Interviewer: The target is a blue (type 1) copper domain-containing protein from Xanthomonadales.

Target sequence: MALLLWAAAAPGHALNNCLPGDFANTDLRGSNPVVIANDSPGNPFLYRPRCALIAAGTTVIFRAVPNFGMHPLFAGTVSAGMGNFDPTSPIGSANTGEEHSVVINEIGEFPYFCDFHLASGMFGSLMVVPQLFADDFE

Starting minibinder: QNVYDELLSELEELKEIIEEMKEEGDEGLFEEAKRLFFRILVYFIAEEEELSEEEREYILKILEYFYEELKEFRRKLRERRAA

Modelled complex:
């Protein structure tokens, strides 16, 4: 029983379906700024990259096509088909304009979602690591 | 099992990959080690509250050690290619 739970999922740290491996596979620690945008013209109801690993102090630019009026951005989790806004998150929220830019200095996990399209999977998360681990080996 | 035991288990796996990487000088194993390293680091950060202060300090020291090992290996590989 316990081995299957460990192998299948590590609940409690998989916010907005971003697992540790998902963050490790989208390594943007060497990038500043980092852009997260809806996947237009592919699937405009999805943010890309969905799970991103970044370093503390990174400027994150959220972009929405056509704008955040169509894709209202909120910091927080999606669970059971519902968005849970976290007003303490450095990501904040955006419901107008085409860009929302923040600098994230806090270490940890910072999920976000589109309030109108979370049922389509328009949500993601940022994992922010300390600067001492920010060298990208290149 | 608890978070601490799982971290130690994952770090042992990483140690084995790093040792093989260094013995063989294998860039493919470096990429595997790097991916595993960051998977462990992310898990550590996400579950930090489940660890005592002593456990966090110990795990962080091991992570710093392996991070320096990966940096040194990559630097040496680049030096060999540039020569």
């Amino acid at each position: 029983m316990a081995l299957l739970l460990w192998a299948a999922a590590a609940p409690g740290h998989a916010l907005n379906n971003c697992l540790p491996g998902d963050f490790a596979n989208t390594d943007l620690r060497g990038s500043n700024p980092v852009v997260i945008a809806n996947d237009s013209p592919g699937n405009p109801f999805l943010y890309r990259p969905r799970c991103a690993l970044i370093a503390a102090g990174t400027t994150v630019i959220f972009r929405a096509v056509p704008n955040f009026g169509m894709h209202p951005l909120f910091a927080g989790t999606v669970s059971a088909g519902m968005g849970n806004f976290d007003p303490t998150s450095p990501i904040g929220s955006a419901n107008t304009g085409e860009e929302h830019s923040v600098v994230i200095n806090e270490i940890g996990e910072f999920p976000y979602f589109c309030d109108f399209h979370l049922a389509s999977g328009m949500f993601g998360s940022l994992m922010v690591v300390p600067q001492l681990f920010a060298d990208d080996f290149e | 099992q608890n978070v601490y035991d799982e971290l130690l288990s994952e770090l042992e796996e990483l140690k084995e990959i790093i040792e093989e990487m260094k013995e063989e000088g294998d860039e493919g194993l470096f990429e595997e080690a790097k991916r595993l390293f960051f998977r462990i680091l992310v898990y550590f950060i996400a579950e930090e509250e489940e660890l005592s202060e002593e456990e966090r300090e110990y795990i962080l020291k091991i992570l710093e050690y392996f991070y320096e090992e990966l940096k040194e290996f990559r630097r040496k590989l680049r030096e060999r290619r540039a020569a």

All structures and binding effects here are computed by a model, not measured. What does the binder mutation E31->R do?

Designer: Predicted affinity is lower, so the starting sequence remains the working design. Position 31 is on helix 2, and neither glutamate nor arginine keeps in steady contact with the target. The charge reverses, but the contacts don't explain the loss.

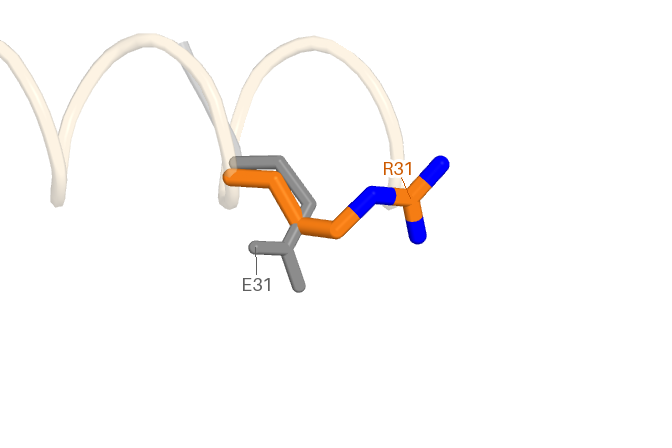
E31->R, with the old side chain gray and the new one orange; target residues, blue in close-ups, are too distant to appear here. In every panel, a dashed line is a polar contact in that particular model; the text goes by what most predictions agree on, which may be fewer bonds.

Interviewer: What about F38->Y, on the same helix?

Designer: That variant is expected to be a far weaker binder and is dropped. The phenylalanine lies against the target's R29, L53 and F137, whereas with tyrosine the binder cannot be placed reliably. The only addition is a hydroxyl, which suggests that this spot dislikes extra length or polarity.

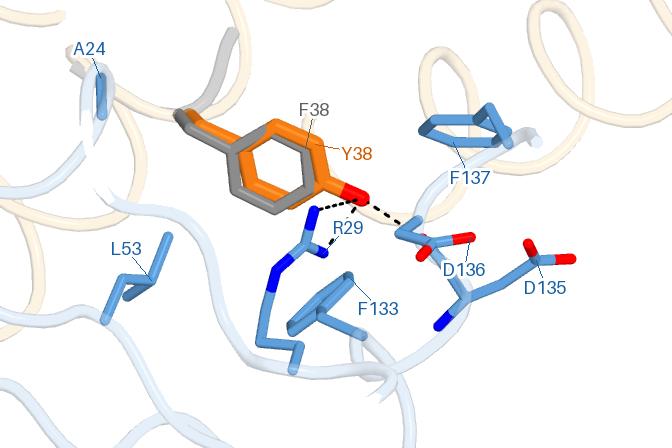
F38->Y among target residues including R29, L53 and F137.

Interviewer: And L63->Y, on helix 3?

Designer: Predicted affinity is much lower, so leucine stays. It touches the target's F133, while the tyrosine variant has no trustworthy modelled complex. A large, rigid ring may not fit beside that phenylalanine.

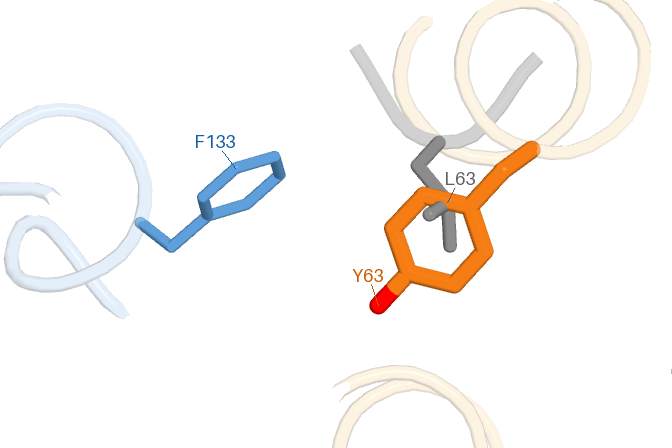
L63->Y beside the target's F133.

Interviewer: How does F30->D fare?

Designer: It is expected to make a much weaker binder and is not kept. The helix 2 phenylalanine rests against the target's F137, a contact aspartate doesn't maintain. The binder's K34 also ends up near the target's R29, bringing positive charges together. Lost hydrophobic cover and new repulsion could both contribute.

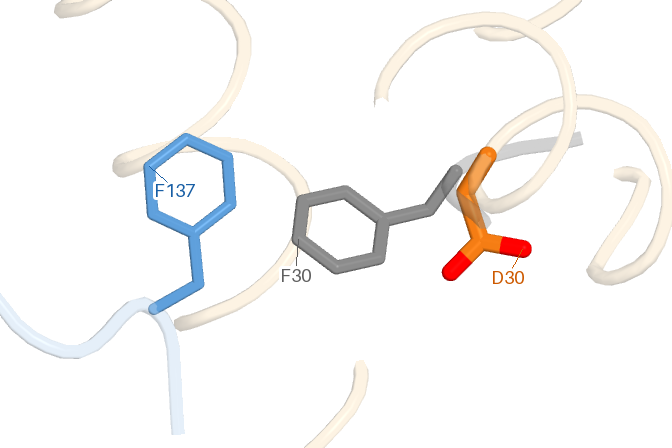
F30->D with the target's F137.

Interviewer: What happens with R39->I?

Designer: Predicted affinity is higher, and this variant becomes the working design. The arginine on helix 2 meets the target's P20 and G21; isoleucine keeps both and adds W6. The binder's R35 also gains a hydrogen bond to the target's N25. Proline and glycine offer no charge for arginine to pair with, so a compact hydrophobic side chain plausibly suits them better.

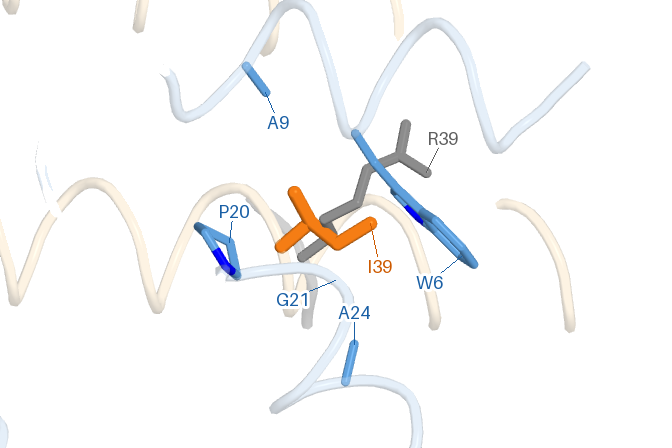
R39->I with the target's W6, A9, P20, G21 and A24.

Interviewer: Suppose E10->Y and R74->M come together?

Designer: Predicted affinity is about the same, and neither is adopted. Position 10, on helix 1, has no lasting target contact either way. On helix 3, R74 lies against the target's F137 and hydrogen bonds to its backbone, while methionine only grazes it. The bond from binder E47 to target H13 also disappears. These bonds may be dispensable, though paired mutations can hide offsetting effects.

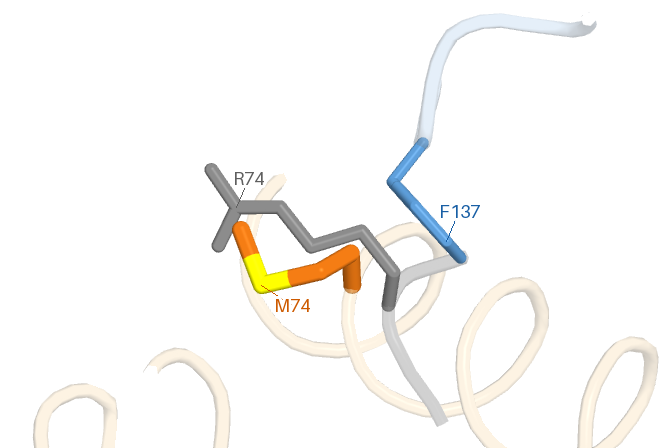
R74->M near the target's F137.

Interviewer: What does R35->S do?

Designer: It leaves predicted affinity essentially unchanged, so the working design keeps arginine. That helix 2 residue touches the target's W6 and hydrogen bonds to N25. The much shorter serine merely brushes the target's A24, suggesting that arginine's contacts add little overall.

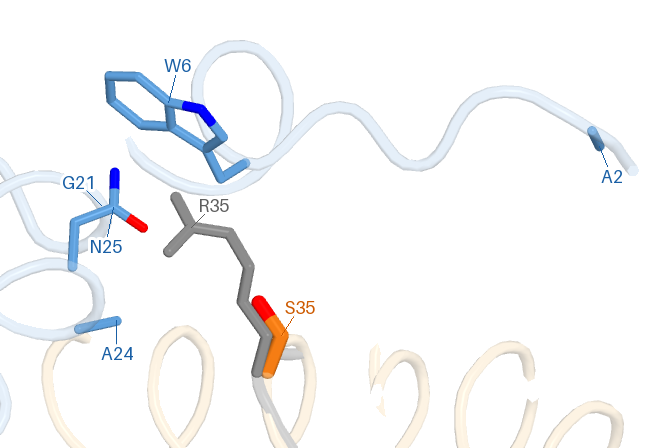
R35->S with target residues including W6, A24 and N25.

Interviewer: And I45->R, further along helix 2?

Designer: This variant is expected to be a far weaker binder and is discarded. Isoleucine nestles against the target's I107, G108, M127 and V129, a largely nonpolar patch. With arginine, no dependable binding arrangement emerges. Burying a long, charged side chain there probably costs favorable interactions with water without replacing them.

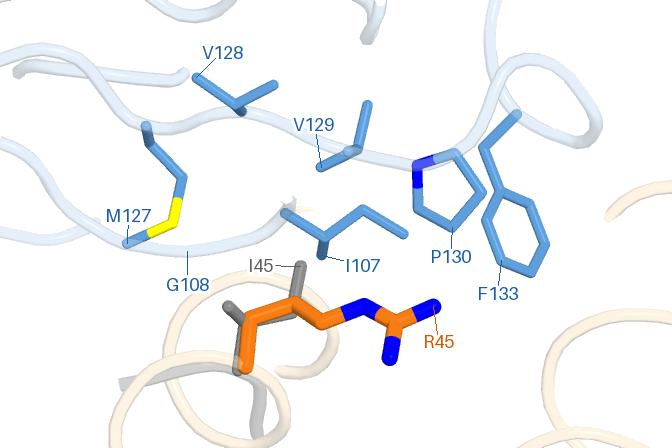
I45->R with target residues including I107, G108, M127 and V129.

Interviewer: How does I39->V compare?

Designer: Predicted affinity holds about level, and isoleucine stays. Valine, one carbon smaller, retains the target's P20 but loses W6 and G21. That suggests the earlier gain at position 39 owes more to replacing arginine with a branched hydrophobic residue than to reaching the tryptophan.

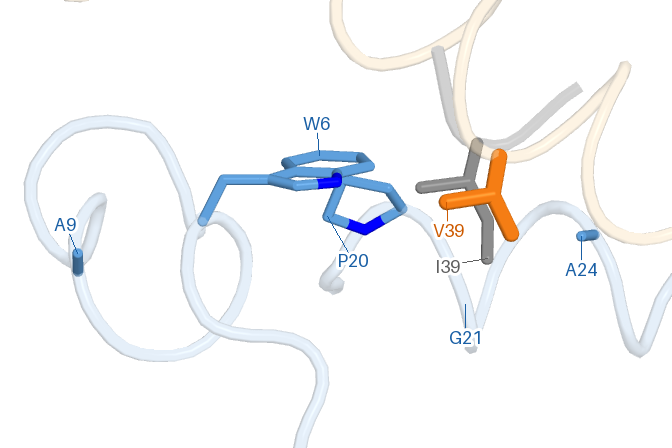
I39->V with the target's W6, A9, P20, G21 and A24.

Interviewer: What about R35->K with E64->G?

Designer: Together they give lower predicted affinity, so both are left out. Lysine preserves the hydrogen bond to the target's N25 but loses W6. On helix 3, E64 lies along the target's L132 and F133, whereas glycine hardly reaches F133 and tends to destabilize helices. Since position 35 tolerates serine, glycine is the likelier cause, though no variant isolates it.

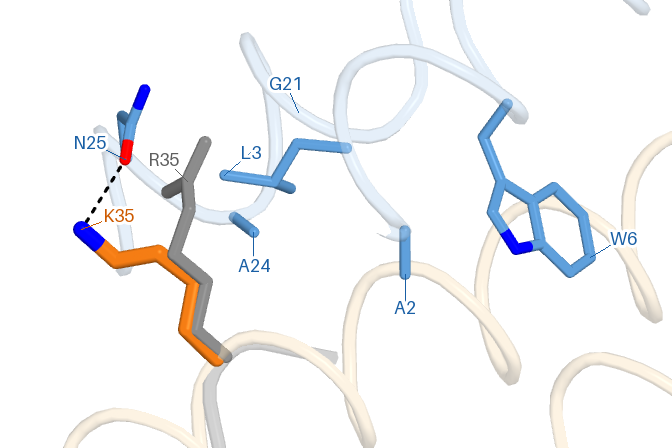
R35->K with target residues including W6, A24 and N25.

Interviewer: And L41->D combined with L63->F?

Designer: A much weaker binder is expected, and the working design stands. L41 on helix 2 contacts the target's V129 and F133, while L63 now only skims F133. The variant's placement is too uncertain to give new contacts. A charge against that hydrophobic surface could be costly, as could another ring at position 63, but their effects can't be separated.

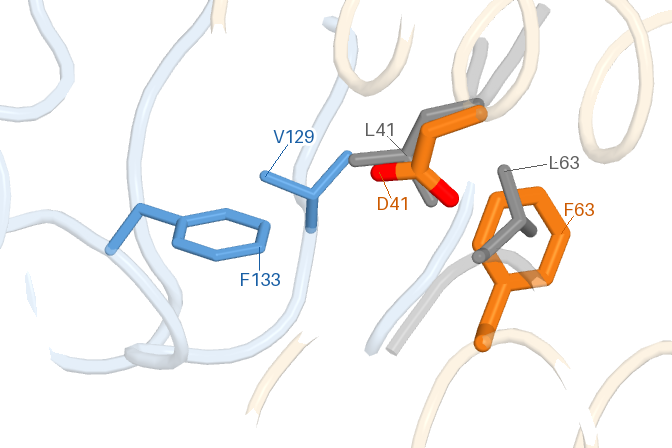
L41->D and L63->F with the target's V129 and F133.

Interviewer: What comes of F37->L plus E47->D, both on helix 2?

Designer: Predicted affinity is lower, and neither carries forward. Leucine loses the phenylalanine's contact with the target's F133, while aspartate, like glutamate, touches and hydrogen bonds to the target's H13. Elsewhere, binder E6 and Y43 pick up target W6, and binder E10 meets target L3. The missing aromatic contact is a plausible cause, but it isn't tested alone.

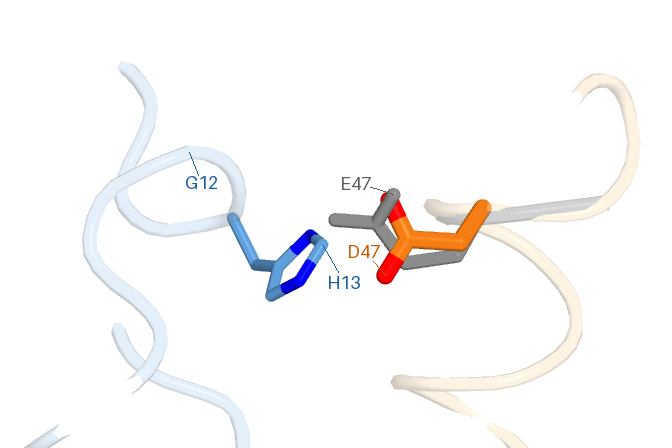
E47->D beside the target's G12 and H13.

Interviewer: How about L36->M and V42->Q, on that same helix?

Designer: Predicted affinity is far lower, so the pair is rejected. Methionine reaches the target's L3, where leucine has no steady partner. Glutamine keeps valine's contacts with the target's P20, F23 and M127 and adds a hydrogen bond to the P20 backbone. However, the binder shifts: its I39 leaves target P20 and G21 for L3, its R35 loses target N25, and its E10 and Y43 meet target A2 and W6, respectively. A longer polar residue at 42 may displace the helix, though methionine could contribute.

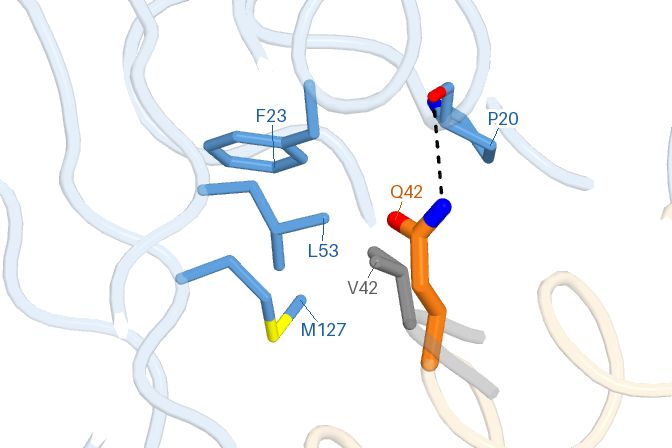
V42->Q with the target's P20, F23, L53 and M127.

Interviewer: On helix 3, what do L70->I and K71->Q do?

Designer: The variant is expected to be a much weaker binder and is set aside. Isoleucine loses leucine's contact with the target's F137. Glutamine keeps F137 but trades target D135 for D136, and lacks lysine's positive charge near those aspartates. Binder F30 also loses target F137, binder Y67 no longer rests on target D135, and binder R78 loses its hydrogen bond to the target's E138 backbone. Together, the mutations seem to loosen the hold on the target's C-terminal tail.

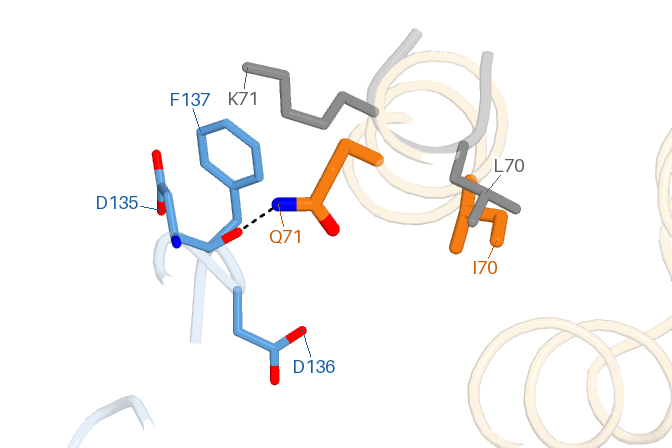
L70->I and K71->Q with the target's D135, D136 and F137.

Interviewer: What about F38->I?

Designer: This one is expected to be a stronger binder and becomes the working design. Isoleucine keeps the target's L53, gives up R29 and F137, and meets A24. Binder K34 gains a salt bridge to target E138, and binder R35 reaches target A24. Against that, binder E31 nears the like-charged E138, binder F30 loses target F137, and binder Y67 and R74 lose hydrogen bonds to the target backbone at F133 and F137. Given the tyrosine result, a smaller nonpolar residue may fit better here, though the contact changes are mixed.

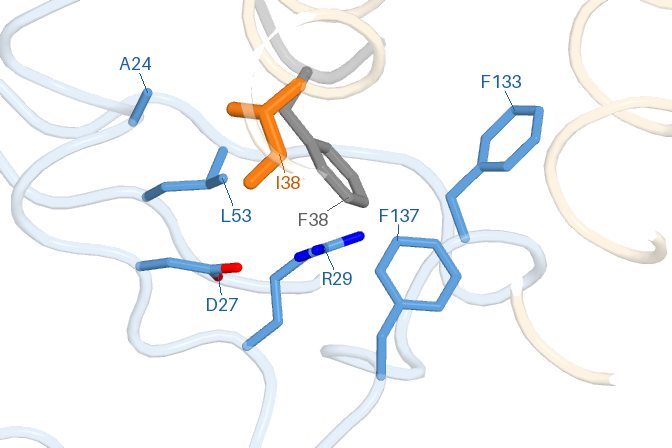
F38->I among target residues including A24, R29, L53 and F137.

Interviewer: And V42->A together with L60->M?

Designer: Predicted affinity is higher, so both join the working design. Alanine touches the same target residues as valine: P20, F23 and M127. Methionine on helix 3 likewise keeps leucine's contact with target F133. Nearby, binder I38 exchanges target L53 for R29, binder I39 gains target A24, and binder I45 gains target G108. A smaller residue at 42 might let helix 2 settle closer, or flexible methionine might fit F133 better, so neither gets sole credit.

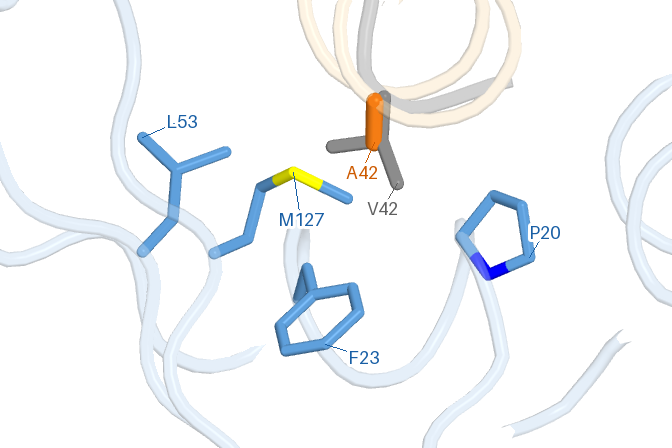
V42->A with the target's P20, F23, L53 and M127.

Interviewer: What does S9->M do on helix 1?

Designer: There is no real change in predicted affinity, and serine stays. Neither side chain contacts the target consistently, so the added hydrophobic surface apparently finds no partner.

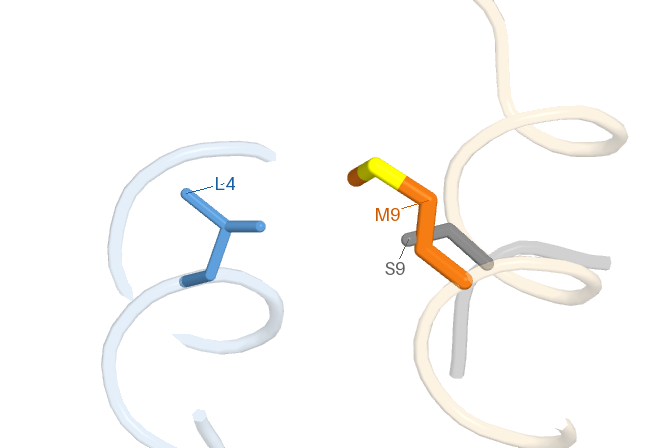
S9->M with the target's L4.

Interviewer: How does A46->M fare?

Designer: It is expected to bind about as strongly and is not adopted. Alanine on helix 2 touches the target's E109, and methionine extends to P11, H13, A14, P20, F23 and M127 as well. Binder F30, Y43 and E50 gain target F137, P11 and H13, respectively. Meanwhile, binder I38 loses target R29, and binder R74 loses a salt bridge to target D135. The gains and losses may cancel.

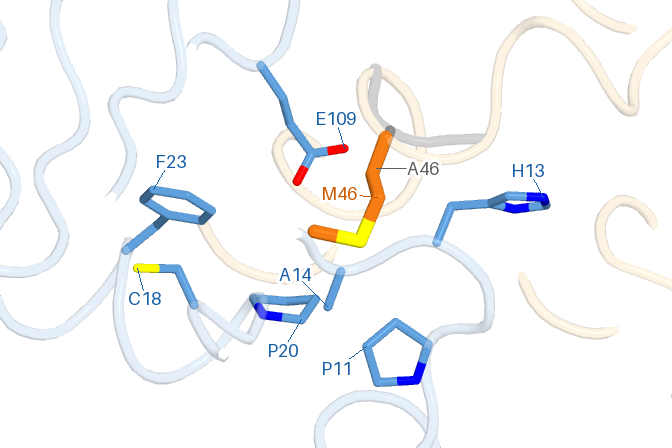
A46->M with target residues including P11, H13, P20, F23 and E109.

Interviewer: Which design comes out best overall?

Designer: The one carrying F38->I, R39->I, V42->A and L60->M. It is expected to be a far stronger binder than the start, and its interface is modelled with confidence.

Final sequence: QNVYDELLSELEELKEIIEEMKEEGDEGLFEEAKRLFIIILAYFIAEEEELSEEEREYIMKILEYFYEELKEFRRKLRERRAA

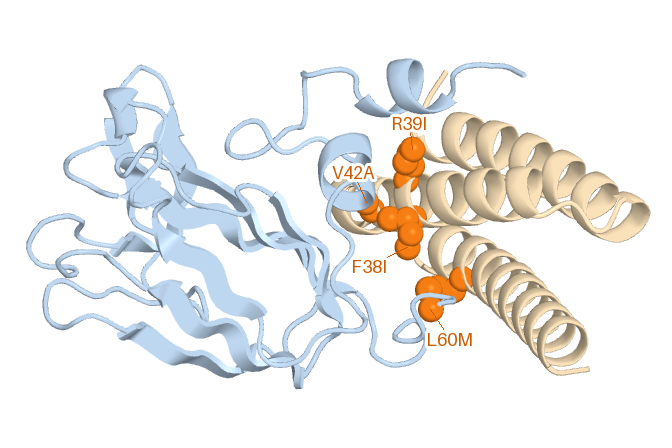
The final complex, with the target pale blue, the binder pale orange and the side chains that differ from the start as orange spheres.

Interviewer: So what does this target want from a binder?

Designer: The predictions favor a compact hydrophobic face on helix 2. That means isoleucine at 38, isoleucine or valine at 39 against target P20, leucine at 41 against target V129 and F133, and isoleucine at 45 against target I107, M127 and V129. Alanine at 42 is favored too, at least alongside methionine at 60.

They also favor enclosing the two phenylalanines of the target's tail. Binder F37, L41, M60, L63, E64 and Y67 surround target F133, while binder Y67, L70 and K71 cover target F137. The binder's Y67 also hydrogen bonds to the tail's backbone, and its positive K34 and R74 pair with target E138 and D135, although R74 appears replaceable in an earlier design.

The predictions argue against tyrosine at 38 or 63, aspartate at 30, and arginine at 31 or 45. Paired mutations also cast doubt on a charge at 41, a long polar residue at 42, glycine at 64, losing the ring at 37, and changing 70 and 71 together. Extra contacts or hydrogen bonds alone don't ensure higher predicted affinity; the size and polarity of the buried side chains seem to matter more.